# Fitting two helices to a winged helix protein

A surface that mixes oily side chains with charged ones poses a double problem: a binder has to cover the hydrocarbon without stranding the charges. That was the problem at a helical site on a winged helix DNA-binding protein from Bacillota.

The target sequence was: MYYEKLAEEFIHIRTRMLKSPQNQQISRAMQGEKAVLDFLMAHGKKAHPKELSRTLAVSSARIACILNHMEEKELVIRTADELDNRQTIVILTEKGAVISRKQHQELQRLIAQMLEDLGPEDADALLRITKKIADGFEKTEKIPGKERICD

The starting design, a 70-residue minibinder, was: SSRRRRRRRRDYRRAFRLAVRFLRALARLYERVSGSNPALRSLIAYIFSFVQELMFNIAYLYIISEDDDD

Predicted complex (target, then binder):
């Protein structure tokens, strides 16, 4: 319970850091399928392919390839958008949502185990410093007249 | 084969542990330098975020290697 809570907070802080302008260049190329799952879970289980391509900073051809593999695994379906039937919308299936939650739980357990191996003093310090680093990135987002915070 | 699968999983777990230890070292360095050299602190923070992302990628590869095999 204690280390699982720390692990969840660690995962959450990482998500904040990935949204910052300083980290926009950090790629998740090796986690392409997981990145799509995470995006869909966070955005109502629906997205247009161009949103995925833009947000993940990968080509439309690569998104199509990832979606083909995910569809073969029944993790997503592609259908006509209700508002504009010329456009495709990607919808996370129930199977995809279950797998996403299972993978999150496994990730939490893996991180919690490693934090436990560090011991409580080092685990707490790591989390505290991670927060300080994330907070530092967010301060640049509050400068008046600066461009909008990335999505 | 199952032997190659078990070796690959051990390699991922070892790499994950090394990444976590490296993050710990970077955190300690960040704290030691934070009040004396802002430019170095910012560089350390950037390196930290990169290593953290690498750690998450390795964790994911470990997780899916368990699911893909018989």
């Amino acid at each position: 319970m204690y280390y699982e809570k720390l692990a969840e907070e660690f995962i959450h802080i990482r998500t904040r850091m990935l949204k910052s302008p300083q980290n926009q260049q950090i790629s998740r190329a090796m986690q392409g399928e997981k990145a799509v799952l995470d995006f869909l879970m966070a955005h109502g289980k629906k997205a247009h392919p161009k949103e995925l391509s833009r947000t993940l900073a990968v080509s439309s051809a690569r998104i199509a390839c990832i979606l083909n593999h995910m569809e073969e695994k029944e993790l997503v379906i592609r259908t006509a958008d209700e508002l504009d039937n010329r456009q495709t919308i990607v919808i996370l299936t129930e199977k995809g949502a279950v797998i996403s939650r299972k993978q999150h739980q496994e990730l939490q357990r893996l991180i919690a185990q490693m934090l436990e191996d560090l011991g409580p003093e080092d685990a707490d310090a790591l989390l505290r410093i991670t927060k300080k680093i994330a907070d530092g990135f967010e301060k640049t987002e509050k400068i008046p007249g600066k461009e909008r915070i990335c999505d | 084969s199952s032997r190659r699968r078990r070796r690959r999983r051990r390699d991922y777990r070892r790499a994950f542990r090394l990444a976590v230890r490296f993050l710990r070292a970077l955190a300690r360095l960040y704290e030691r330098v934070s009040g004396s050299n802002p430019a170095l602190r910012s560089l350390i923070a950037y390196i930290f975020s990169f290593v953290q992302e690498l750690m998450f990628n390795i964790a994911y590869l470990y997780i899916i290697s368990e699911d893909d095999d018989d």

The structures and binding outcomes that follow were all predicted, with no affinity experiment behind them. Each candidate carried several replacements in the binder and was compared with the current lead, initially the starting design.

## The hydrophobic faces of both helices

For the first candidate, with Tyr46 to Phe, Phe56 to Tyr, Ala59 to Leu and Ile63 to Glu, predicted binding deteriorated sharply. No reliable pose emerged. On helix 2, Phe56 had rested against the target's Phe10, Ile11, Arg14 and Leu107, and Ile63 against its Gln103, Glu106 and Leu107. A glutamate beside the target's Glu106 may have been repelled.

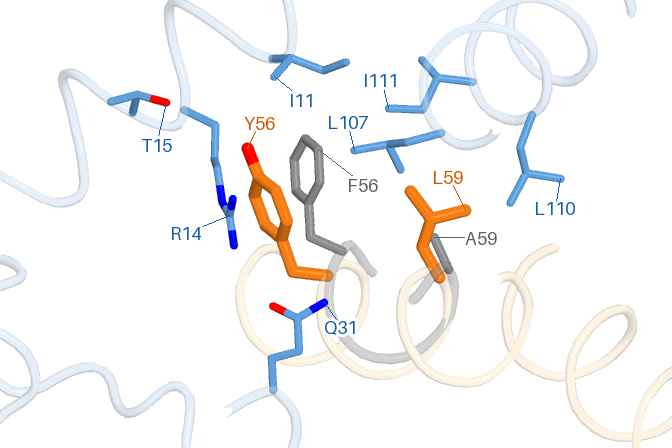
Phe56 to Tyr and Ala59 to Leu, overlaid on the earlier pose near target Ile11, Arg14 and Leu107, with old side chains gray, new ones orange and target residues blue. Throughout, dashed lines are the polar contacts of just the one model drawn; the discussion ignores those that don't recur across predictions.

Upon Tyr30 to Phe, Glu31 to Lys and Ile64 to Leu, the complex was predicted to form far less readily. Its geometry was uncertain. Glu31, on helix 1, had made salt bridges with the target's Arg128 and Lys132, so reversing its charge plausibly turned attraction into repulsion.

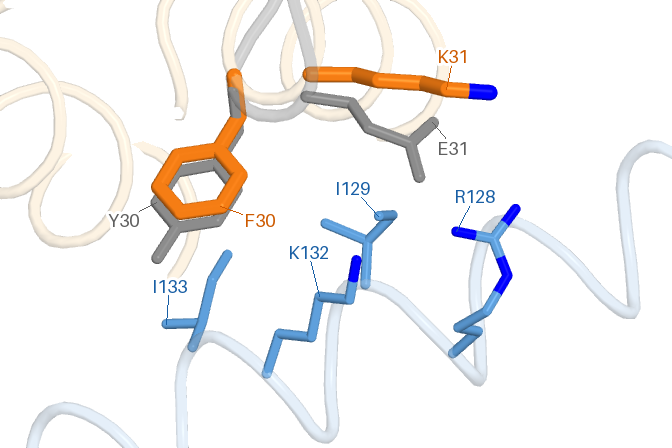
Glu31 to Lys and Tyr30 to Phe, overlaid on the earlier pose beside target Arg128, Ile129, Lys132 and Ile133.

The candidate with Val20 to Met, Ala27 to Val and Tyr62 to Thr showed greatly reduced binding in the model. It found no convincing placement. Val20 had touched the target's Met114 and Leu118, Ala27 its Ile129, and Tyr62 its Leu110. Larger residues may have crowded helix 1, while threonine offered less covering surface.

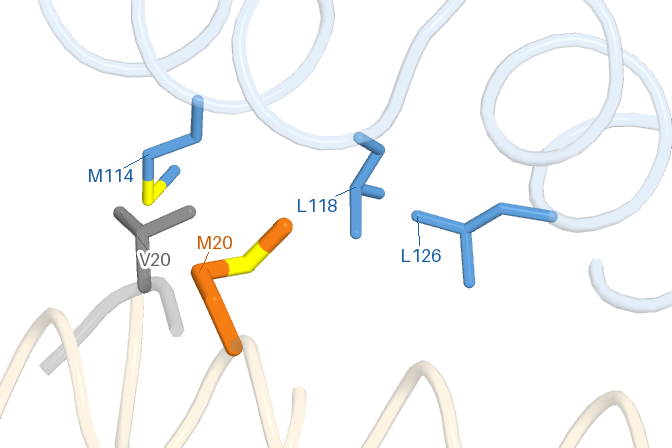
Val20 to Met near target Met114, Leu118 and Leu126.

With Leu23 to Asn, Phe48 to Tyr, Gln52 to Asn and Glu53 to Leu, predicted binding strength seemed far below the current lead's. The pose was unresolved. Phe48 had lain against the target's Leu126, Thr130 and Ile133, where a hydroxyl might be awkward to bury, and leucine could not reproduce Glu53's salt bridge to the target's Arg14.

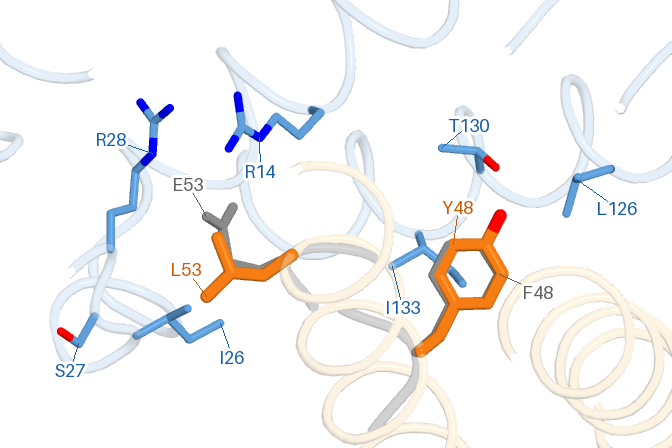
Phe48 to Tyr and Glu53 to Leu, overlaid on the earlier pose near target Arg14, Ile26, Thr130 and Ile133.

For Arg13 to Thr, Ser49 to Ala and Ile63 to Val, binding probably deteriorated badly, as modelled. No dependable complex appeared. Alanine lacked the hydroxyl with which Ser49 could hydrogen-bond to the target's Asn23, and valine shortened the reach of position 63. Whether those small losses explained so large a fall was unclear.

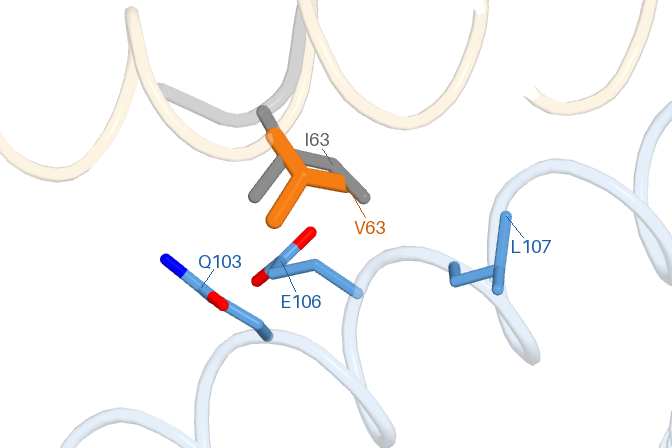
Ile63 to Val beside target Gln103, Glu106 and Leu107.

## The middle of the interface

Upon Ala45 to Met, Gln52 to Trp and Tyr60 to Lys, the modelled complex formed much less readily. It had no trustworthy pose. Ala45 had sat against the target's Ile133 and Phe137, perhaps with little room for methionine, and Lys60 put a positive charge where tyrosine had met the target's Lys34.

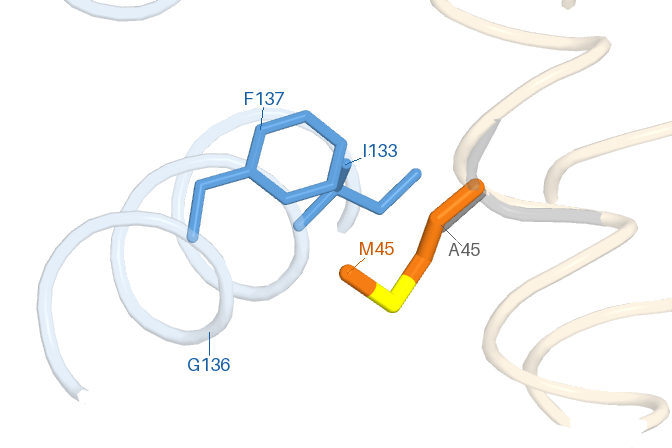
Ala45 to Met, overlaid on the earlier pose near target Ile133, Gly136 and Phe137.

The candidate with Arg24 to Tyr, Arg28 to Leu and Gln52 to Trp showed improved predicted binding and became the current lead. Gln52 had reached the target's Phe10 and Arg14; the broad tryptophan ring also covered its Ile13, Met17 and Thr130. Both arginines gave up salt bridges to the target's Asp122, but Tyr24 hydrogen-bonded to that aspartate and leaned on the target's Leu126, while Leu28 only grazed its Ile129. The binder's Met55 and Phe56 lost touch with the target's Phe10.

Broader hydrophobic burial plausibly outweighed these losses. Trp52 had also been in the previous candidate, so its companions evidently mattered.

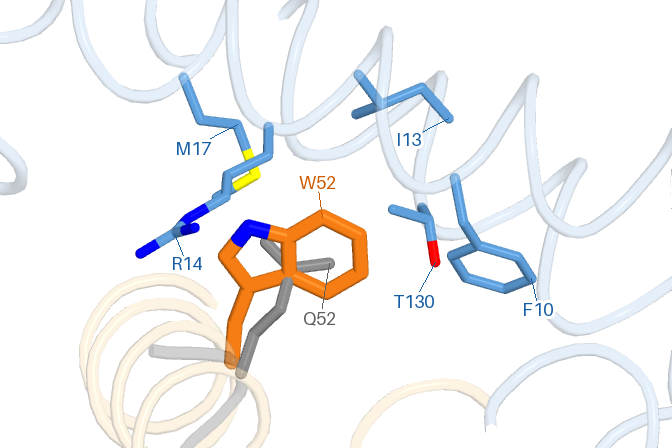
Gln52 to Trp among target Phe10, Ile13, Arg14, Met17 and Thr130.

With Tyr30 to Gln, Glu31 to Asn, Phe48 to Trp and Glu53 to Tyr, computed binding strength seemed much lower than the current lead's. No clear pose was found. Both glutamates lost the charge behind their salt bridges, and both aromatic neighbors of the target's Ile133 were altered, leaving several possible causes.

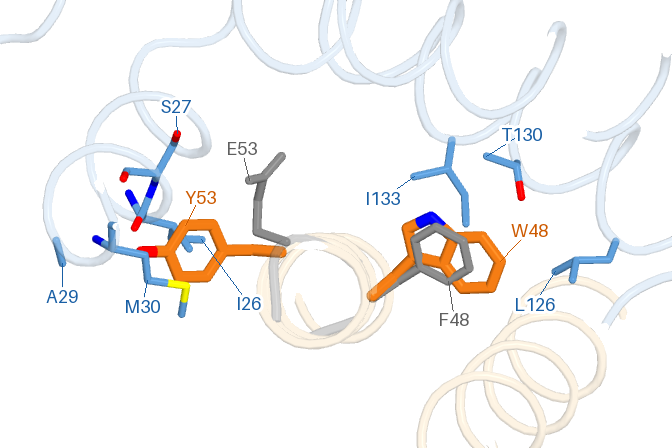
Glu53 to Tyr and Phe48 to Trp, overlaid on the earlier pose near target Ile26, Met30, Thr130 and Ile133.

For Glu31 to Trp, Tyr46 to Thr, Phe48 to Leu and Tyr60 to Trp, predicted binding fell steeply. The placement was again doubtful. Tryptophan could not supply Glu31's charge pairing, and leucine may have fitted the target's Thr130 and Ile133 less well than Phe48's flat ring.

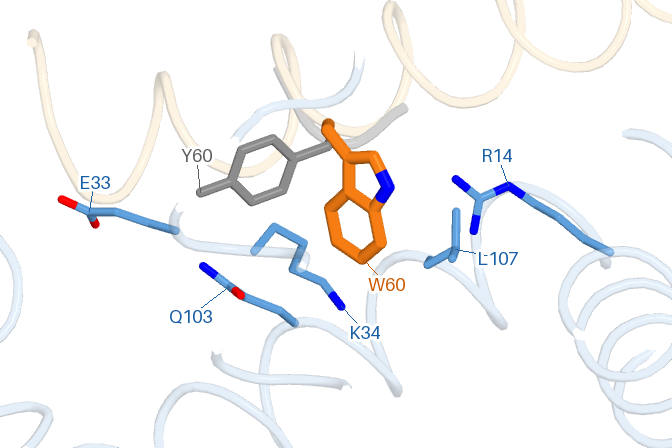
Tyr60 to Trp near target Glu33, Lys34 and Gln103.

Upon Ala27 to Asp, Ser49 to Val and Trp52 to Tyr, the complex was expected to form far less readily. No credible arrangement emerged. Aspartate brought charge to a contact with the target's oily Ile129, valine could not keep the hydrogen bond to its Asn23, and tyrosine offered a smaller ring than Trp52.

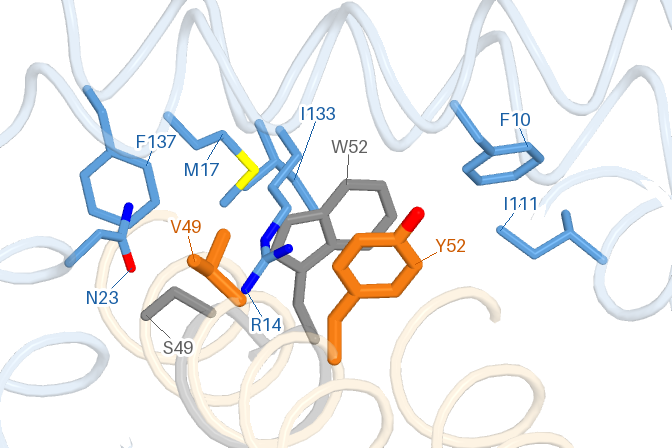
Trp52 to Tyr and Ser49 to Val, overlaid on the earlier pose near target Phe10, Met17, Asn23 and Phe137.

## The far end of helix 2

The candidate with Val20 to Ala, Asn57 to Val, Glu66 to Lys and Asp67 to Ile showed stronger modelled binding and became the current lead. Glu66 had faced the like charge of the target's Glu106; Lys66 formed a salt bridge with it. Ile67 exchanged a salt bridge to the target's Lys102 for packing against that lysine and Gln103. Ala20 and Val57 kept their predecessors' contacts with the target's Met114 and Met30, respectively. Relief of repulsion was an attractive explanation, though no candidate isolated it.

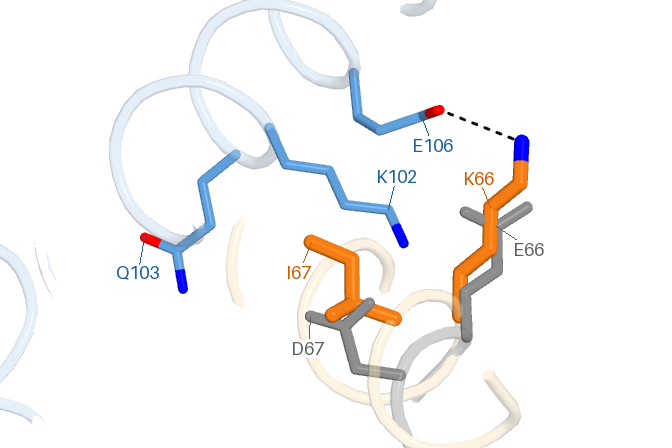
Asp67 to Ile and Glu66 to Lys beside target Lys102, Gln103 and Glu106.

With Phe16 to Met, Phe50 to Trp, Val57 to Arg and Ile63 to Leu, predicted binding strength seemed far beneath the current lead's. Trp50 extended from the target's Ile26 to its Ala29 and Met30. However, Met16 lost the target's Met114, Arg57 made no lasting contact, and Leu63 lost the target's Gln103. These scattered losses apparently outweighed the larger ring.

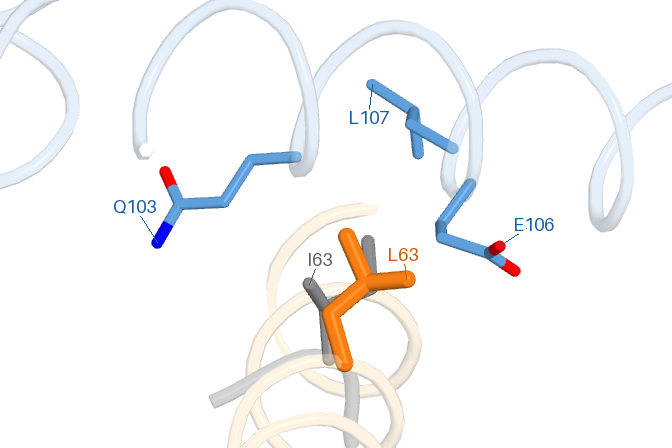
Ile63 to Leu beside target Gln103, Glu106 and Leu107.

## Around the target's Arg14 and Lys34

For Tyr30 to His, Glu31 to Tyr and Glu53 to Met, binding was predicted to deteriorate greatly. His30 still met the target's Ile133, Tyr31 still met its Ile129, and Met53 added its Leu18. But the salt bridges to the target's Arg14, Arg128 and Lys132 vanished, suggesting that packing was a poor substitute for charge here.

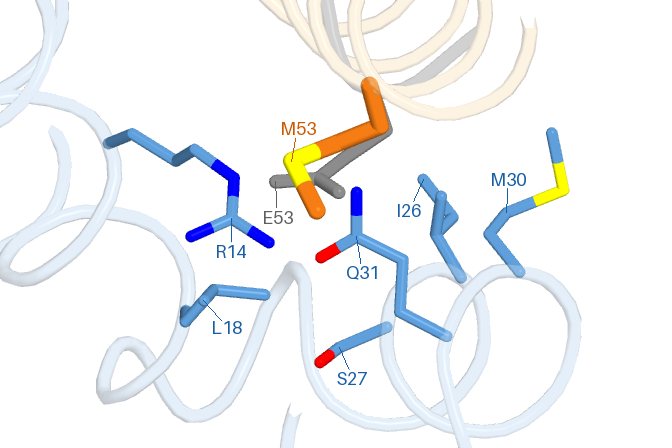
Glu53 to Met near target Arg14, Leu18 and Ile26.

Upon Glu53 to Tyr, Tyr60 to Phe and Ile63 to Leu, the computed complex formed much less readily. Tyr53 packed against the target's Leu18, Ile26, Ser27 and Met30 and hydrogen-bonded to the backbone there, yet the bridge to its Arg14 was gone. Phe60 retained the target's Lys34, while Leu63 again lost its Gln103. Extra contacts had not guaranteed a better design.

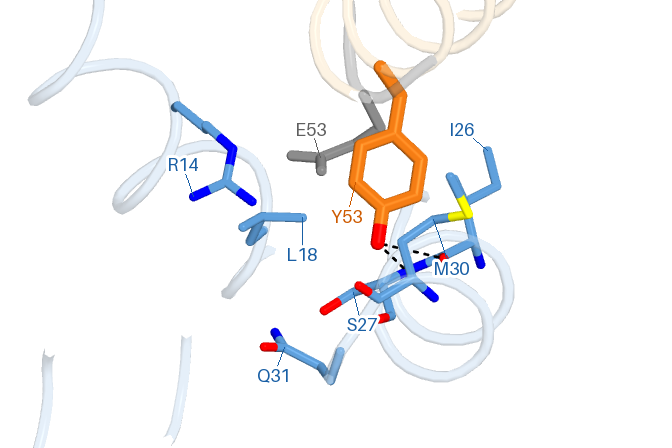
Glu53 to Tyr among target Arg14, Leu18, Ile26, Ser27 and Met30.

The candidate with Phe50 to Leu, Leu54 to Phe, Tyr60 to Gly and Asp70 to Ala showed reduced predicted binding. Leu50 kept the target's Ile26, Phe54 only brushed its Met30, and loop position 70 stayed clear of the interface. Glycine abandoned the target's Lys34 and may also have loosened helix 2.

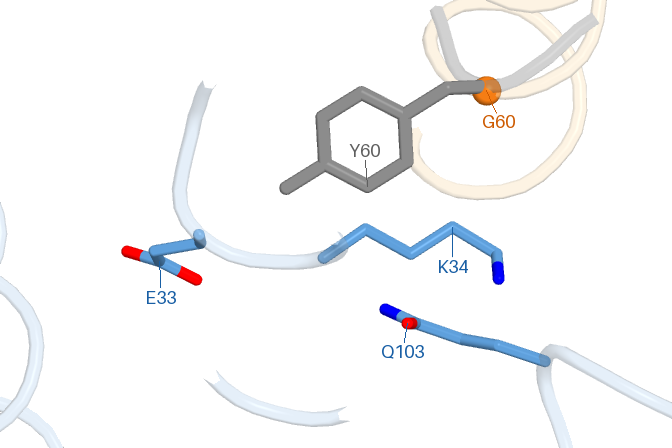
Tyr60 to Gly near target Glu33, Lys34 and Gln103.

With Ala27 to Tyr, Glu31 to Gln and Glu53 to Asp, expected binding strength seemed far lower than the current lead's. The pose could not be trusted. Tyrosine may have crowded the target's Ile129, glutamine lacked Glu31's charge, and aspartate was perhaps too short to pair well with the target's Arg14.

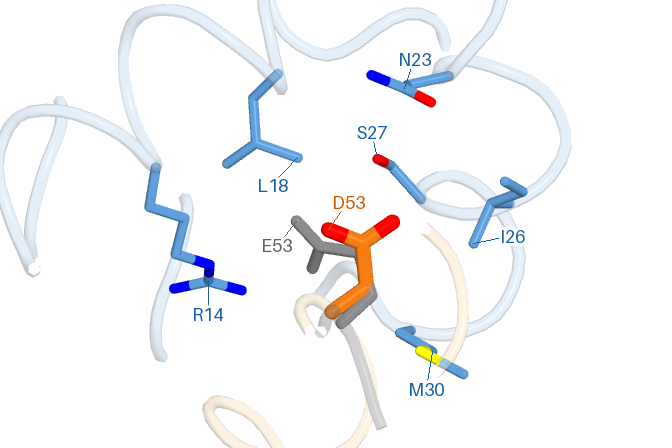
Glu53 to Asp, overlaid on the earlier pose near target Arg14, Leu18 and Ile26.

## The whole interface

The best design carried Val20 to Ala, Arg24 to Tyr, Arg28 to Leu, Gln52 to Trp, Asn57 to Val, Glu66 to Lys and Asp67 to Ile. It was predicted to bind far better than the start, with a confidently modelled interface.

Its sequence was: SSRRRRRRRRDYRRAFRLAARFLYALALLYERVSGSNPALRSLIAYIFSFVWELMFVIAYLYIISKIDDD

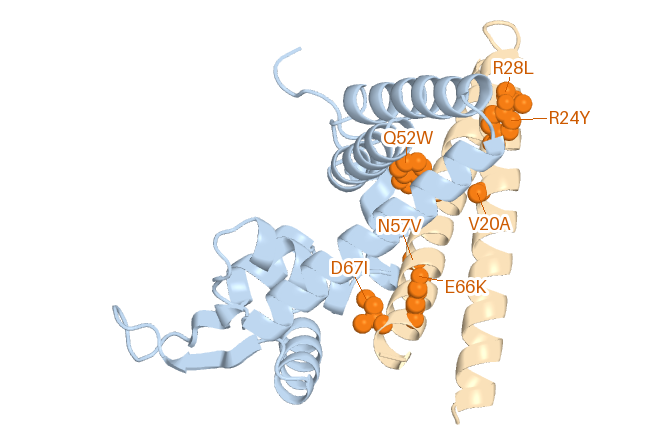
The whole final complex, with the target pale blue, the binder pale orange and side chains differing from the start as orange spheres.

Because replacements came in groups, the lessons for single positions remained inferences. The predictions favored an aromatic center: Trp52 over the target's Phe10 and Met17, Phe48 against its Ile133, and Phe56 against its Leu107 and Ile111. Around it, they favored Phe16 and a small Ala20 on the target's Met114, Ala27 on its Ile129, and Tyr24 hydrogen-bonded to its Asp122. Farther along helix 2, they favored hydrophobic Val57, aromatic Tyr60, and branched Ile63 and Ile67.

They also favored matched charges: Glu31 with the target's Arg128 and Lys132, Glu53 with its Arg14, and Lys66 with its Glu106. The changes they argued against were replacing either glutamate, enlarging Ala27, substituting Phe48 or Ile63 even conservatively, and placing an acid beside the target's Glu106.